# Redesigning a minibinder against an Atopobiaceae site-specific integrase

The target is a site-specific integrase from Atopobiaceae, possibly a single domain of it.

Target sequence: MDLAHALGEYLDYLAVERGSSPNTVAAYRRDLTRYLDWLAAEKIVEPADVMRPDVERHLEALAEAGLSPASLERAASAIKGFHRFMVLEGVCDELPTADMPLPAKP

Starting binder sequence: MSSEELGAIVYELHRIAEEEPDKIREKTEEILRSANPSKQDLKDMLMAAEDQAFDTTEPEKKANLEVVVQVLREFIAQ

Predicted starting complex, target first:
């Protein structure tokens, strides 16, 4: 299963099984679509190919683009939840997000 | 609440767990009582807190985040 397919499954999981609010699902869809577009531009389309530096570089780019700490936290939460979902569903074995700090910290 | 407001609360809860481990329960309860989130908002916050705790491998830091998780579960149960 590639990243784009896994995203669709994750958003369905949030809406149906977790019962997340429409606002949360919409915000996560926006954040994760932006994340996957960034990964695709880096030629990363498989879950197993995503490494810690890839995620960190994405969040750094968002910080440089001017996202507030709260918006970075929301984007990071969406990305962490997505990777957790993929691990728990057996899509991949590794969490590139484990112990990852937010990029606003020098 | 808006996604921005929810994100700001989650950011502050994670900051408290990181920077003020002796006051996690007290300050988490204070924030939640002040914000008066709906049960739906609480469940969304809980999801974010559970995901952060899952991602955290250092045992003491993980235990601190699990206090936030527990307080959120208590508020949902009321």
């Amino acid at each position: 299963m590639d990243l784009a397919h896994a995203l669709g499954e994750y958003l369905d999981y949030l809406a149906v099984e977790r019962g997340s609010s429409p606002n949360t699902v919409a915000a996560y869809r926006r954040d994760l679509t932006r994340y996957l577009d960034w990964l695709a531009a880096e030629k990363i389309v498989e879950p197993a190919d995503v490494m810690r530096p890839d995620v960190e570089r994405h969040l750094e780019a968002l910080a440089e683009a001017g996202l507030s700490p709260a918006s970075l936290e929301r984007a990071a939460s969406a990305i962490k939840g997505f990777h957790r979902f993929m691990v728990l569903e057996g899509v991949c074995d590794e969490l590139p997000t484990a112990d990852m700090p937010l990029p606003a910290k020098p | 609440m808006s996604s921005e407001e929810l994100g700001a609360i989650v950011y502050e809860l994670h900051r408290i767990a990181e920077e003020e481990p002796d006051k996690i329960r007290e300050k988490t309860e204070e924030i939640l009582r002040s914000a008066n989130p709906s049960k739906q908002d609480l469940k969304d916050m809980l999801m974010a807190a559970e995901d952060q705790a899952f991602d955290t491998t250092e045992p003491e830091k993980k235990a601190n985040l699990e206090v936030v998780v527990q307080v959120l579960r208590e508020f949902i149960a009321q």

All structures here are computed, and every verdict on binding is a prediction drawn from them rather than a measurement.

## 1. G7R

G7, in the binder's first helix, only grazes target A70 and E73. The predicted call on G7R is worse, and the starting design remains the incumbent. The mutant finds no reliable binding position, so contacts cannot explain the result. One possibility is that a long, positive side chain fits poorly beside target R74.

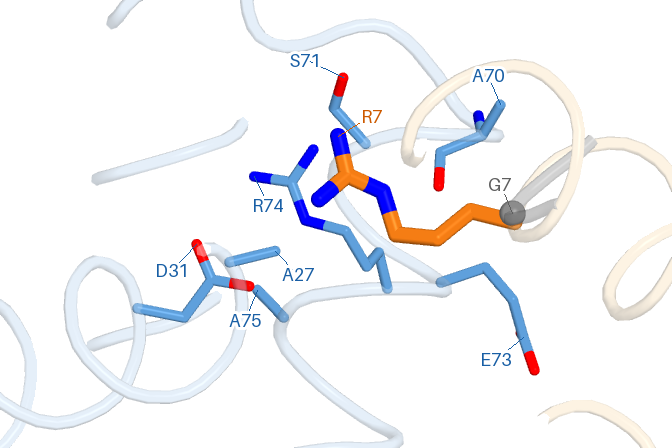
G7R overlaid on the earlier design's pose near target A70, E73 and R74, with the old side chain gray, the new one orange and target residues blue. In every panel, a dashed line is a polar contact in that particular model; the discussion ignores those that don't recur across predictions.

## 2. S3D

S3, near the start of the same helix, lies at the edge of contact with target N23, A27, R30 and R74. Predicted affinity after S3D is essentially unchanged, and the incumbent stays. The aspartate rests against target A27 and R74 and forms salt bridges with R30 and R74. Exposed charge pairs often give back little more than it costs to strip away their water, which may apply here.

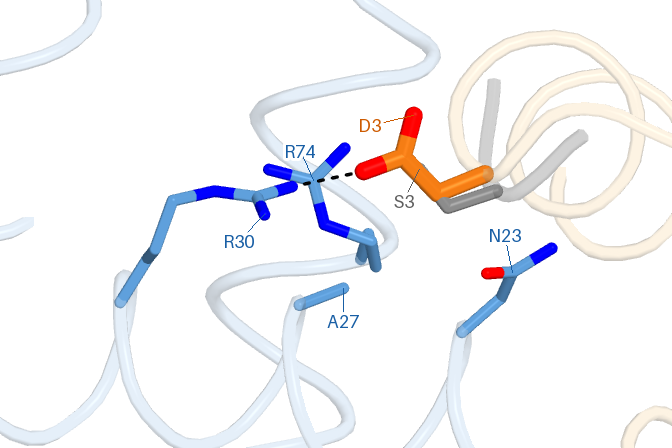
S3D with target N23, A27, R30 and R74.

## 3. G7F

Binder G7 has no side chain to extend its faint contact with target A70 and E73. If G7F is introduced, the predicted verdict is a large improvement, and this mutant becomes the incumbent.

The ring packs against target Y28, E73 and R74. Nearby, binder S3 gains a hydrogen bond to target R74, and binder E4 to target S68 and S71. Phenylalanine probably fills space that glycine leaves empty and seats the helix more firmly. Since arginine fares worse, size alone is not enough.

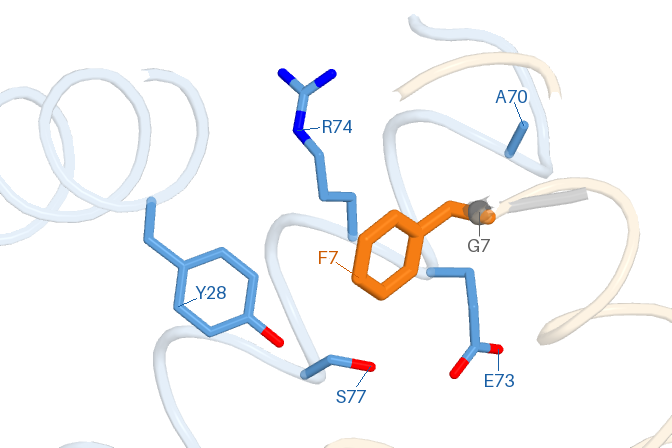
G7F with target Y28, E73, R74 and S77.

## 4. V10Y, Y11V and M47Q

In the binder's first helix, V10 rests on target E73, and Y11 on target P69, E73 and L102. M47, in the third helix, lies against target L14, R18 and Y28. Carrying all three mutations, the binder is predicted to bind far more weakly than the incumbent, which stays.

Binder Y10 and V11 touch only target E73. The glutamine keeps target R18 and hydrogen-bonds to S20, but leaves L14 and Y28. Binder D55 gains a salt bridge to target K80, while Q52 loses its hydrogen bond there. Lost nonpolar packing is a likely cause, though no mutation is isolated.

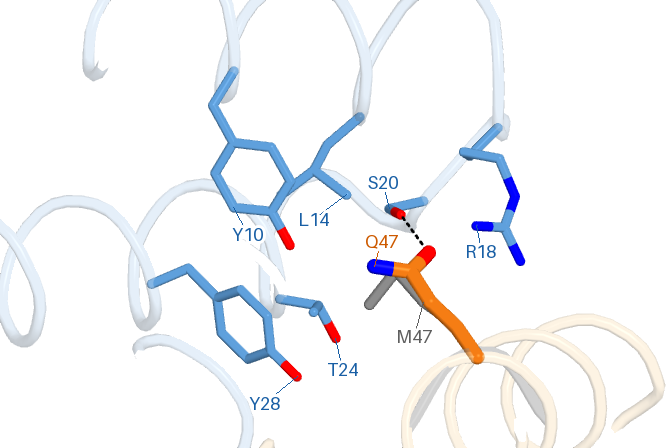
M47Q with target L14, R18, S20 and Y28.

## 5. S3D, E4D and Q52E

Binder S3 hydrogen-bonds to target R74, while E4 bonds to target S68 and S71 and covers A70. Q52, in the third helix, touches and hydrogen-bonds to target K80. The predicted call on this trio is far worse, so it is dropped.

Both new aspartates pair with target R74, and binder E52 pairs with target K80. The shorter side chain at position 4, however, gives up the target serines and A70. That loss, or crowded negative charge, may outweigh the new salt bridges.

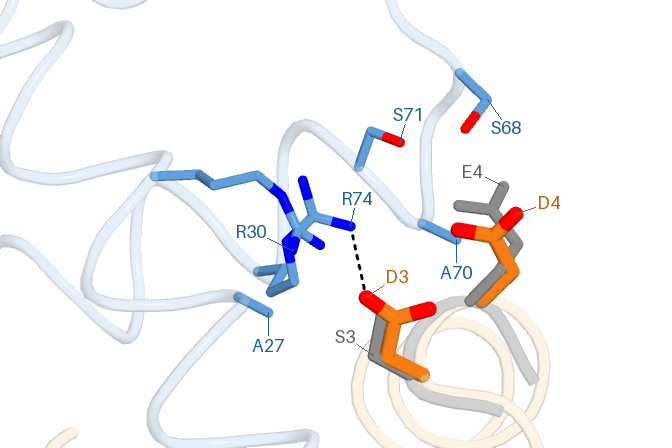
E4D and S3D with target R30, S68, A70, S71 and R74.

## 6. F7R, V10T and Y11V

Binder F7 sits against target Y28, E73 and R74, V10 against E73, and Y11 against P69, E73 and L102. Predicted affinity after these mutations is greatly reduced, and the incumbent stands. No dependable complex emerges. Removing both rings plausibly strips the first helix of much of its grip, but the individual effects cannot be separated.

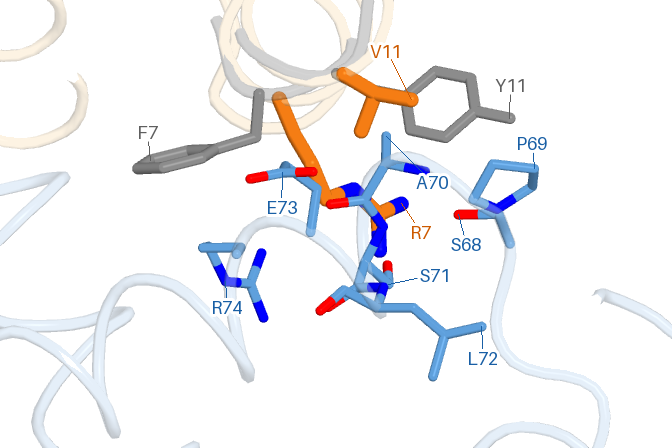
F7R and Y11V overlaid on the earlier design's pose near target P69, A70, E73 and R74.

## 7. S3D

With F7 in place, binder S3 hydrogen-bonds to target R74. If S3D is introduced on this background, the expected verdict is no appreciable change, and serine stays. The aspartate again touches target A27 and pairs with R30 and R74. As in mutant 2, complementary charges seem to offer little net benefit here.

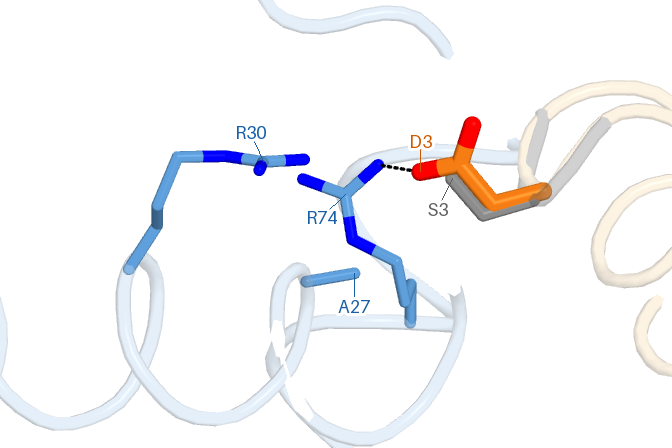
S3D with target A27, R30 and R74.

## 8. E50T

E50, in the binder's third helix, forms a salt bridge with target R18. Carrying E50T, the binder is predicted to be about level with the incumbent, which is kept. Threonine makes no lasting contact with the target, suggesting that this bridge is dispensable.

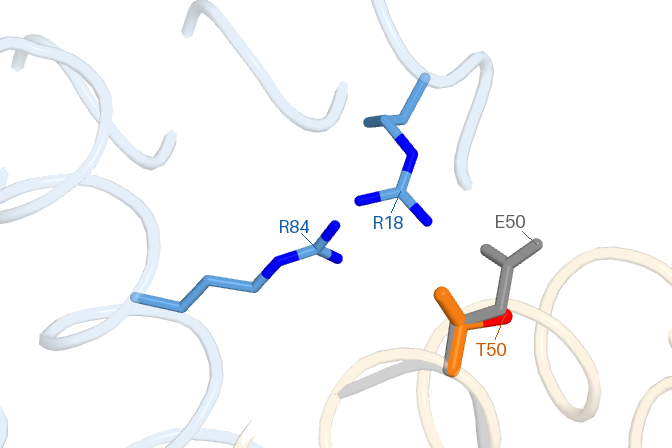
E50T with target R18 and R84.

## 9. R15M

R15, in the binder's first helix, has no persistent contact with the target. The predicted call on R15M is no real difference, and it is not adopted. Methionine just brushes target K105, probably too lightly to matter.

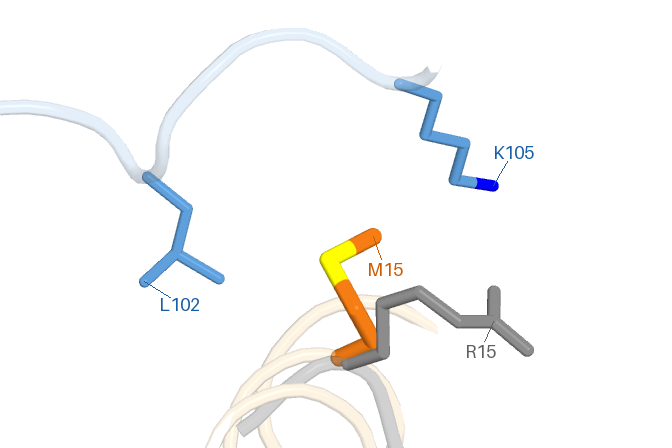
R15M with target L102 and K105.

## 10. D55E

D55, late in the binder's third helix, packs against target K80 and T97, hydrogen-bonds to T97, and makes a backbone-to-backbone hydrogen bond with target D99. Modelled affinity after D55E is about the same, so aspartate stays. The longer glutamate preserves these contacts, reaches target A98 and adds a salt bridge to K80. Either acid appears able to hold this target loop.

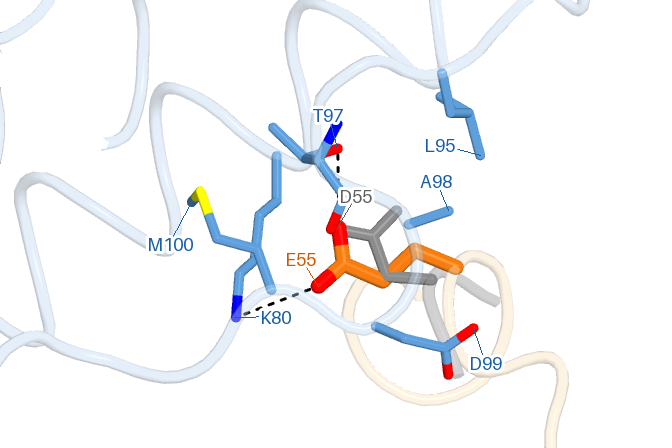
D55E with target K80, T97, A98 and D99.

## 11. S3D, S38T and Q52H

Binder S3 hydrogen-bonds to target R74, and Q52 touches and bonds to target K80. S38, in a binder loop, makes no stable target contact. If all three mutations are introduced, the predicted verdict is improvement, and they pass together into the new incumbent.

Binder D3 packs against target A27 and R74 and pairs with R30 and R74. Binder H52 keeps the bond to target K80, and T38 stays clear of the target. Binder H14 gains target L102, while Y11 loses P69. S3D alone makes no clear difference, so the gain may involve the other mutations or the combination. The contacts do not settle which.

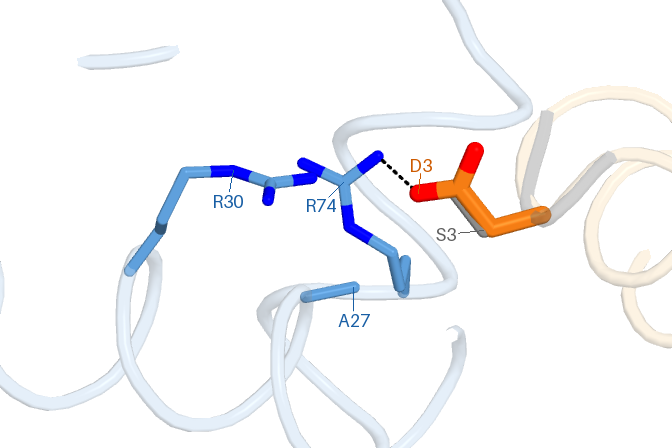
S3D with target A27, R30 and R74.

## 12. D44P, F54D and D55T

All three positions lie in the binder's third helix. D44 hydrogen-bonds to target S21 and T24, F54 covers target R84, L88 and L95, and D55 holds target K80, T97 and D99. Carrying these mutations, the binder is predicted to be severely impaired relative to the incumbent, which remains.

Proline only skims target T24 and may distort the helix. Binder D54 pairs with target R84 but abandons the leucines, and T55 keeps only the backbone bond to target D99. Even the first helix loses contacts, including that of binder F7 with target Y28. Any of these losses could contribute.

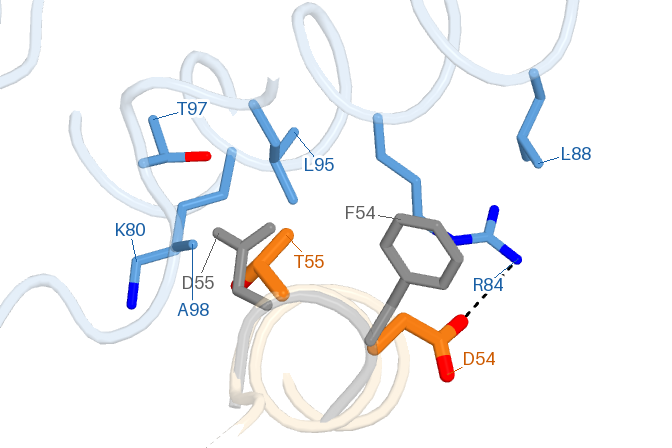
D55T and F54D with target K80, R84, L88, L95 and T97.

## 13. F7K, M47K and A48E

Binder F7 contacts target Y28, E73, R74 and S77, and M47 contacts target L14, R18 and Y28. Next along the third helix, A48 lightly touches target Y28 and S77. The predicted call on this set is far worse, and it is discarded. The mutant has no convincing placement on the target. All three mutations put charge around target Y28, where burying it is probably costly.

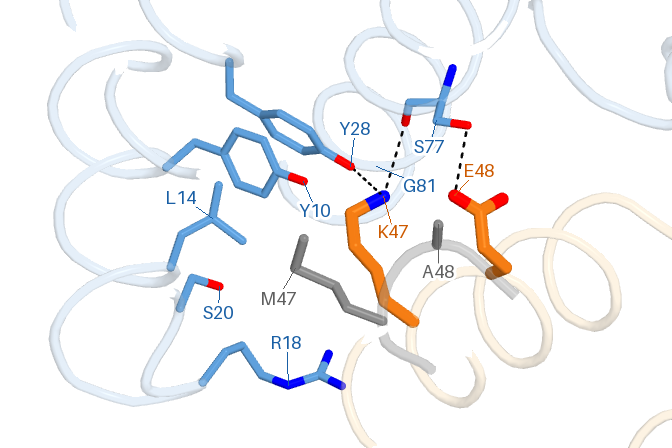
M47K and A48E with target L14, R18, Y28 and S77.

## 14. D3E, F7L and A8D

Binder D3 pairs with target R30 and R74, F7 nestles among target Y28, E73, R74 and S77, and neighboring A8 grazes target A70. Predicted affinity after these mutations is sharply reduced, leaving the incumbent in place. The bound arrangement is too uncertain to read. Leucine may be a poor substitute for a flat ring, but either new acid could also be responsible.

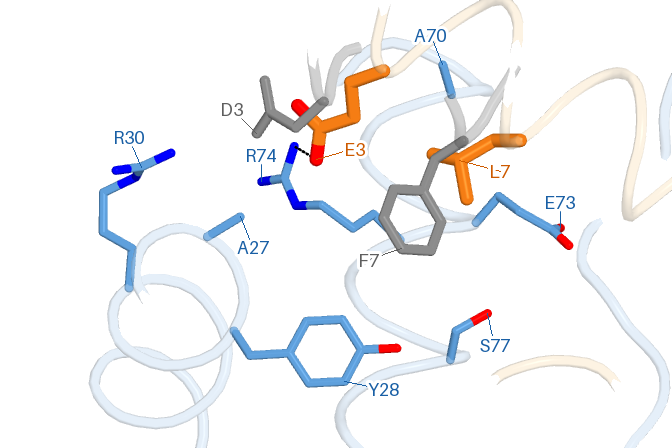
F7L and D3E with target Y28, R30, E73, R74 and S77.

## 15. R15M, F54Y and L65A

Binder R15 now brushes target L102, and F54 lies on target R84, L88 and L95. L65, in the fourth helix, has no steady partner on the target. If these mutations are introduced together, the computed verdict is improvement, and this mutant takes over as incumbent.

Binder M15 packs against target L102 and K105, Y54 retains the partners of phenylalanine, and A65 stays out of contact. Binder Y11 regains target P69, packs against P103 and hydrogen-bonds to its backbone, while F7 loses target E73. A closer hold on the target's C-terminal loop may explain the gain. No single mutation earns the credit, and R15M alone is neutral in mutant 9.

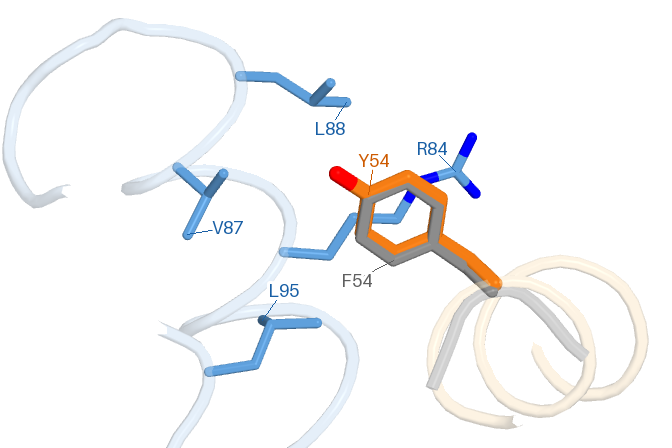
F54Y with target R84, V87, L88 and L95.

## 16. F7M, V10E and E19K

Along the binder's first helix, F7 packs against target Y28, R74 and S77, V10 rests on target E73, and E19 pairs with target K105. Carrying these mutations, the binder is expected to be much weaker than the incumbent, which is retained.

Methionine keeps target R74 but trades Y28 and S77 for A70 and S71. Binder E10 pairs with target R74, and K19 loses the bridge to target K105. Binder D3 loses packing, and E4 its bond to target S68. The pattern suggests a displaced helix, without showing which mutation moves it.

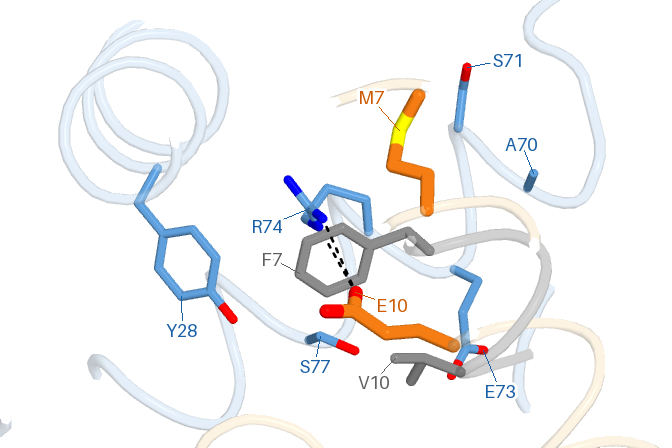
F7M and V10E with target Y28, A70, S71, E73, R74 and S77.

## 17. E18V

E18, late in the binder's first helix, leans on target L102. The predicted call on E18V is no meaningful difference, so glutamate stays. The shorter valine scarcely reaches that leucine, while binder F7 recovers target E73. The contact at position 18 appears to be peripheral.

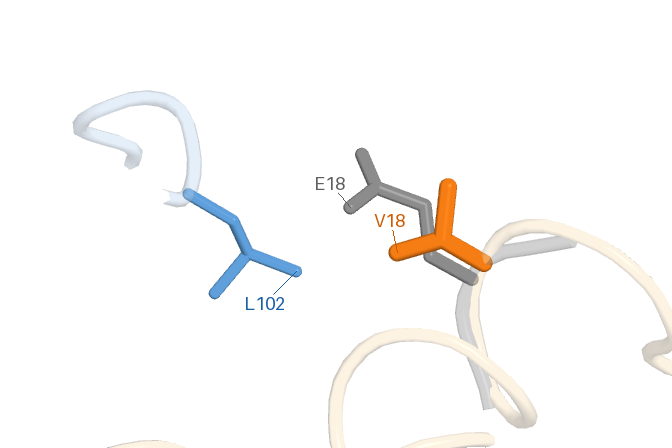
E18V with target L102.

## 18. M15I

Binder M15 lies against target L102 and K105. Predicted affinity after M15I is effectively unchanged, and methionine is kept. Isoleucine touches the same residues, and binder F7 again picks up target E73. This spot seems to accept either nonpolar shape.

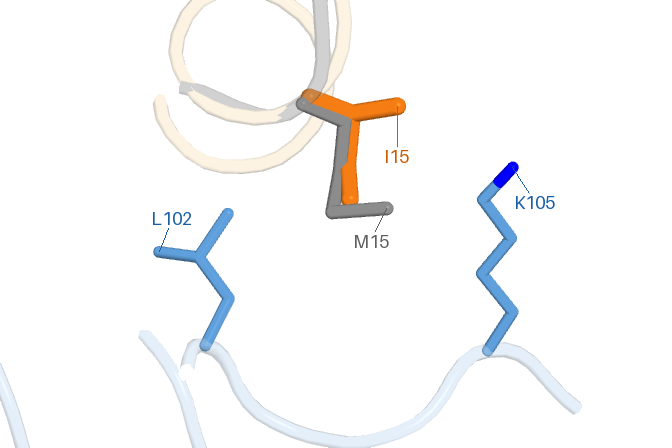
M15I with target L102 and K105.

## 19. E58R

E58, in the loop after the binder's third helix, makes only glancing contact with target D99. If E58R is introduced, the predicted verdict is little or no change, and the incumbent holds. Arginine is just as marginal a neighbor of that aspartate, probably too distant for the charge reversal to count.

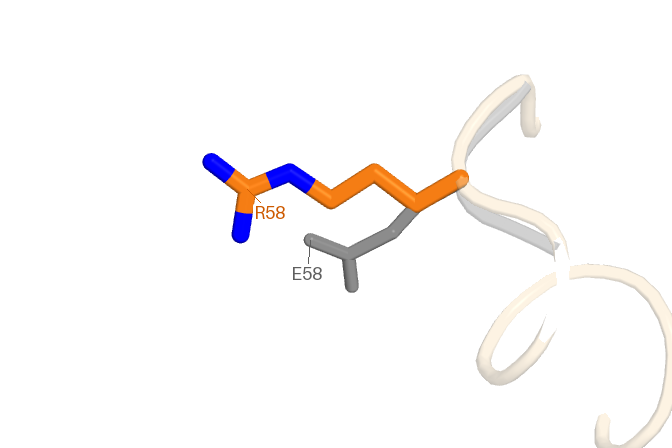
E58R, with no target residue close enough to be drawn.

## The final design

The best design is mutant 15, which carries S3D, G7F, R15M, S38T, Q52H, F54Y and L65A. It is predicted to bind far better than the starting design, through a confidently modelled interface.

Final binder sequence: MSDEELFAIVYELHMIAEEEPDKIREKTEEILRSANPTKQDLKDMLMAAEDHAYDTTEPEKKANAEVVVQVLREFIAQ

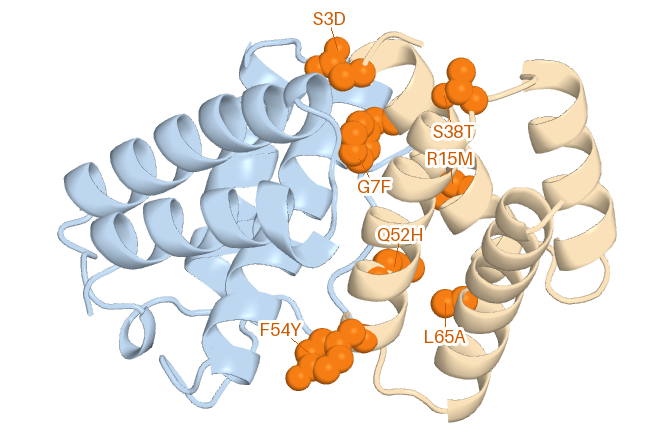
The final complex, with the target pale blue, the binder pale orange and side chains that differ from the start as orange spheres.

## What this target wants from a binder

The predictions favor an interface carried by the binder's first and third helices. The clearest preference is for phenylalanine at position 7, against target Y28, R74 and S77. Around it, the favored design uses E4 to reach target S68 and S71, V10 and H14 to meet target E73, and Y11 with a nonpolar residue at 15 to hold the target's C-terminal loop.

On the third helix, the predictions favor methionine at 47 against target L14 and Y28, and an aromatic ring at 54 over target L88 and L95. Polar contacts flank them: binder D44 with target S21 and T24, D51 with target R18 and R84, H52 with target K80, and either acid at 55 with target T97 and D99. Apart from position 7, these preferences rest largely on grouped mutations or modelled contacts, and are less certain.

Single mutations at binder positions 3, 15, 18, 50 and 58 barely move predicted binding. The predictions argue against arginine at 7 and, more tentatively, against shrinking Y11, putting polar or charged residues at 47 or 54, or placing proline at 44. Above all, they favor keeping aromatic and nonpolar packing over exchanging it for extra salt bridges.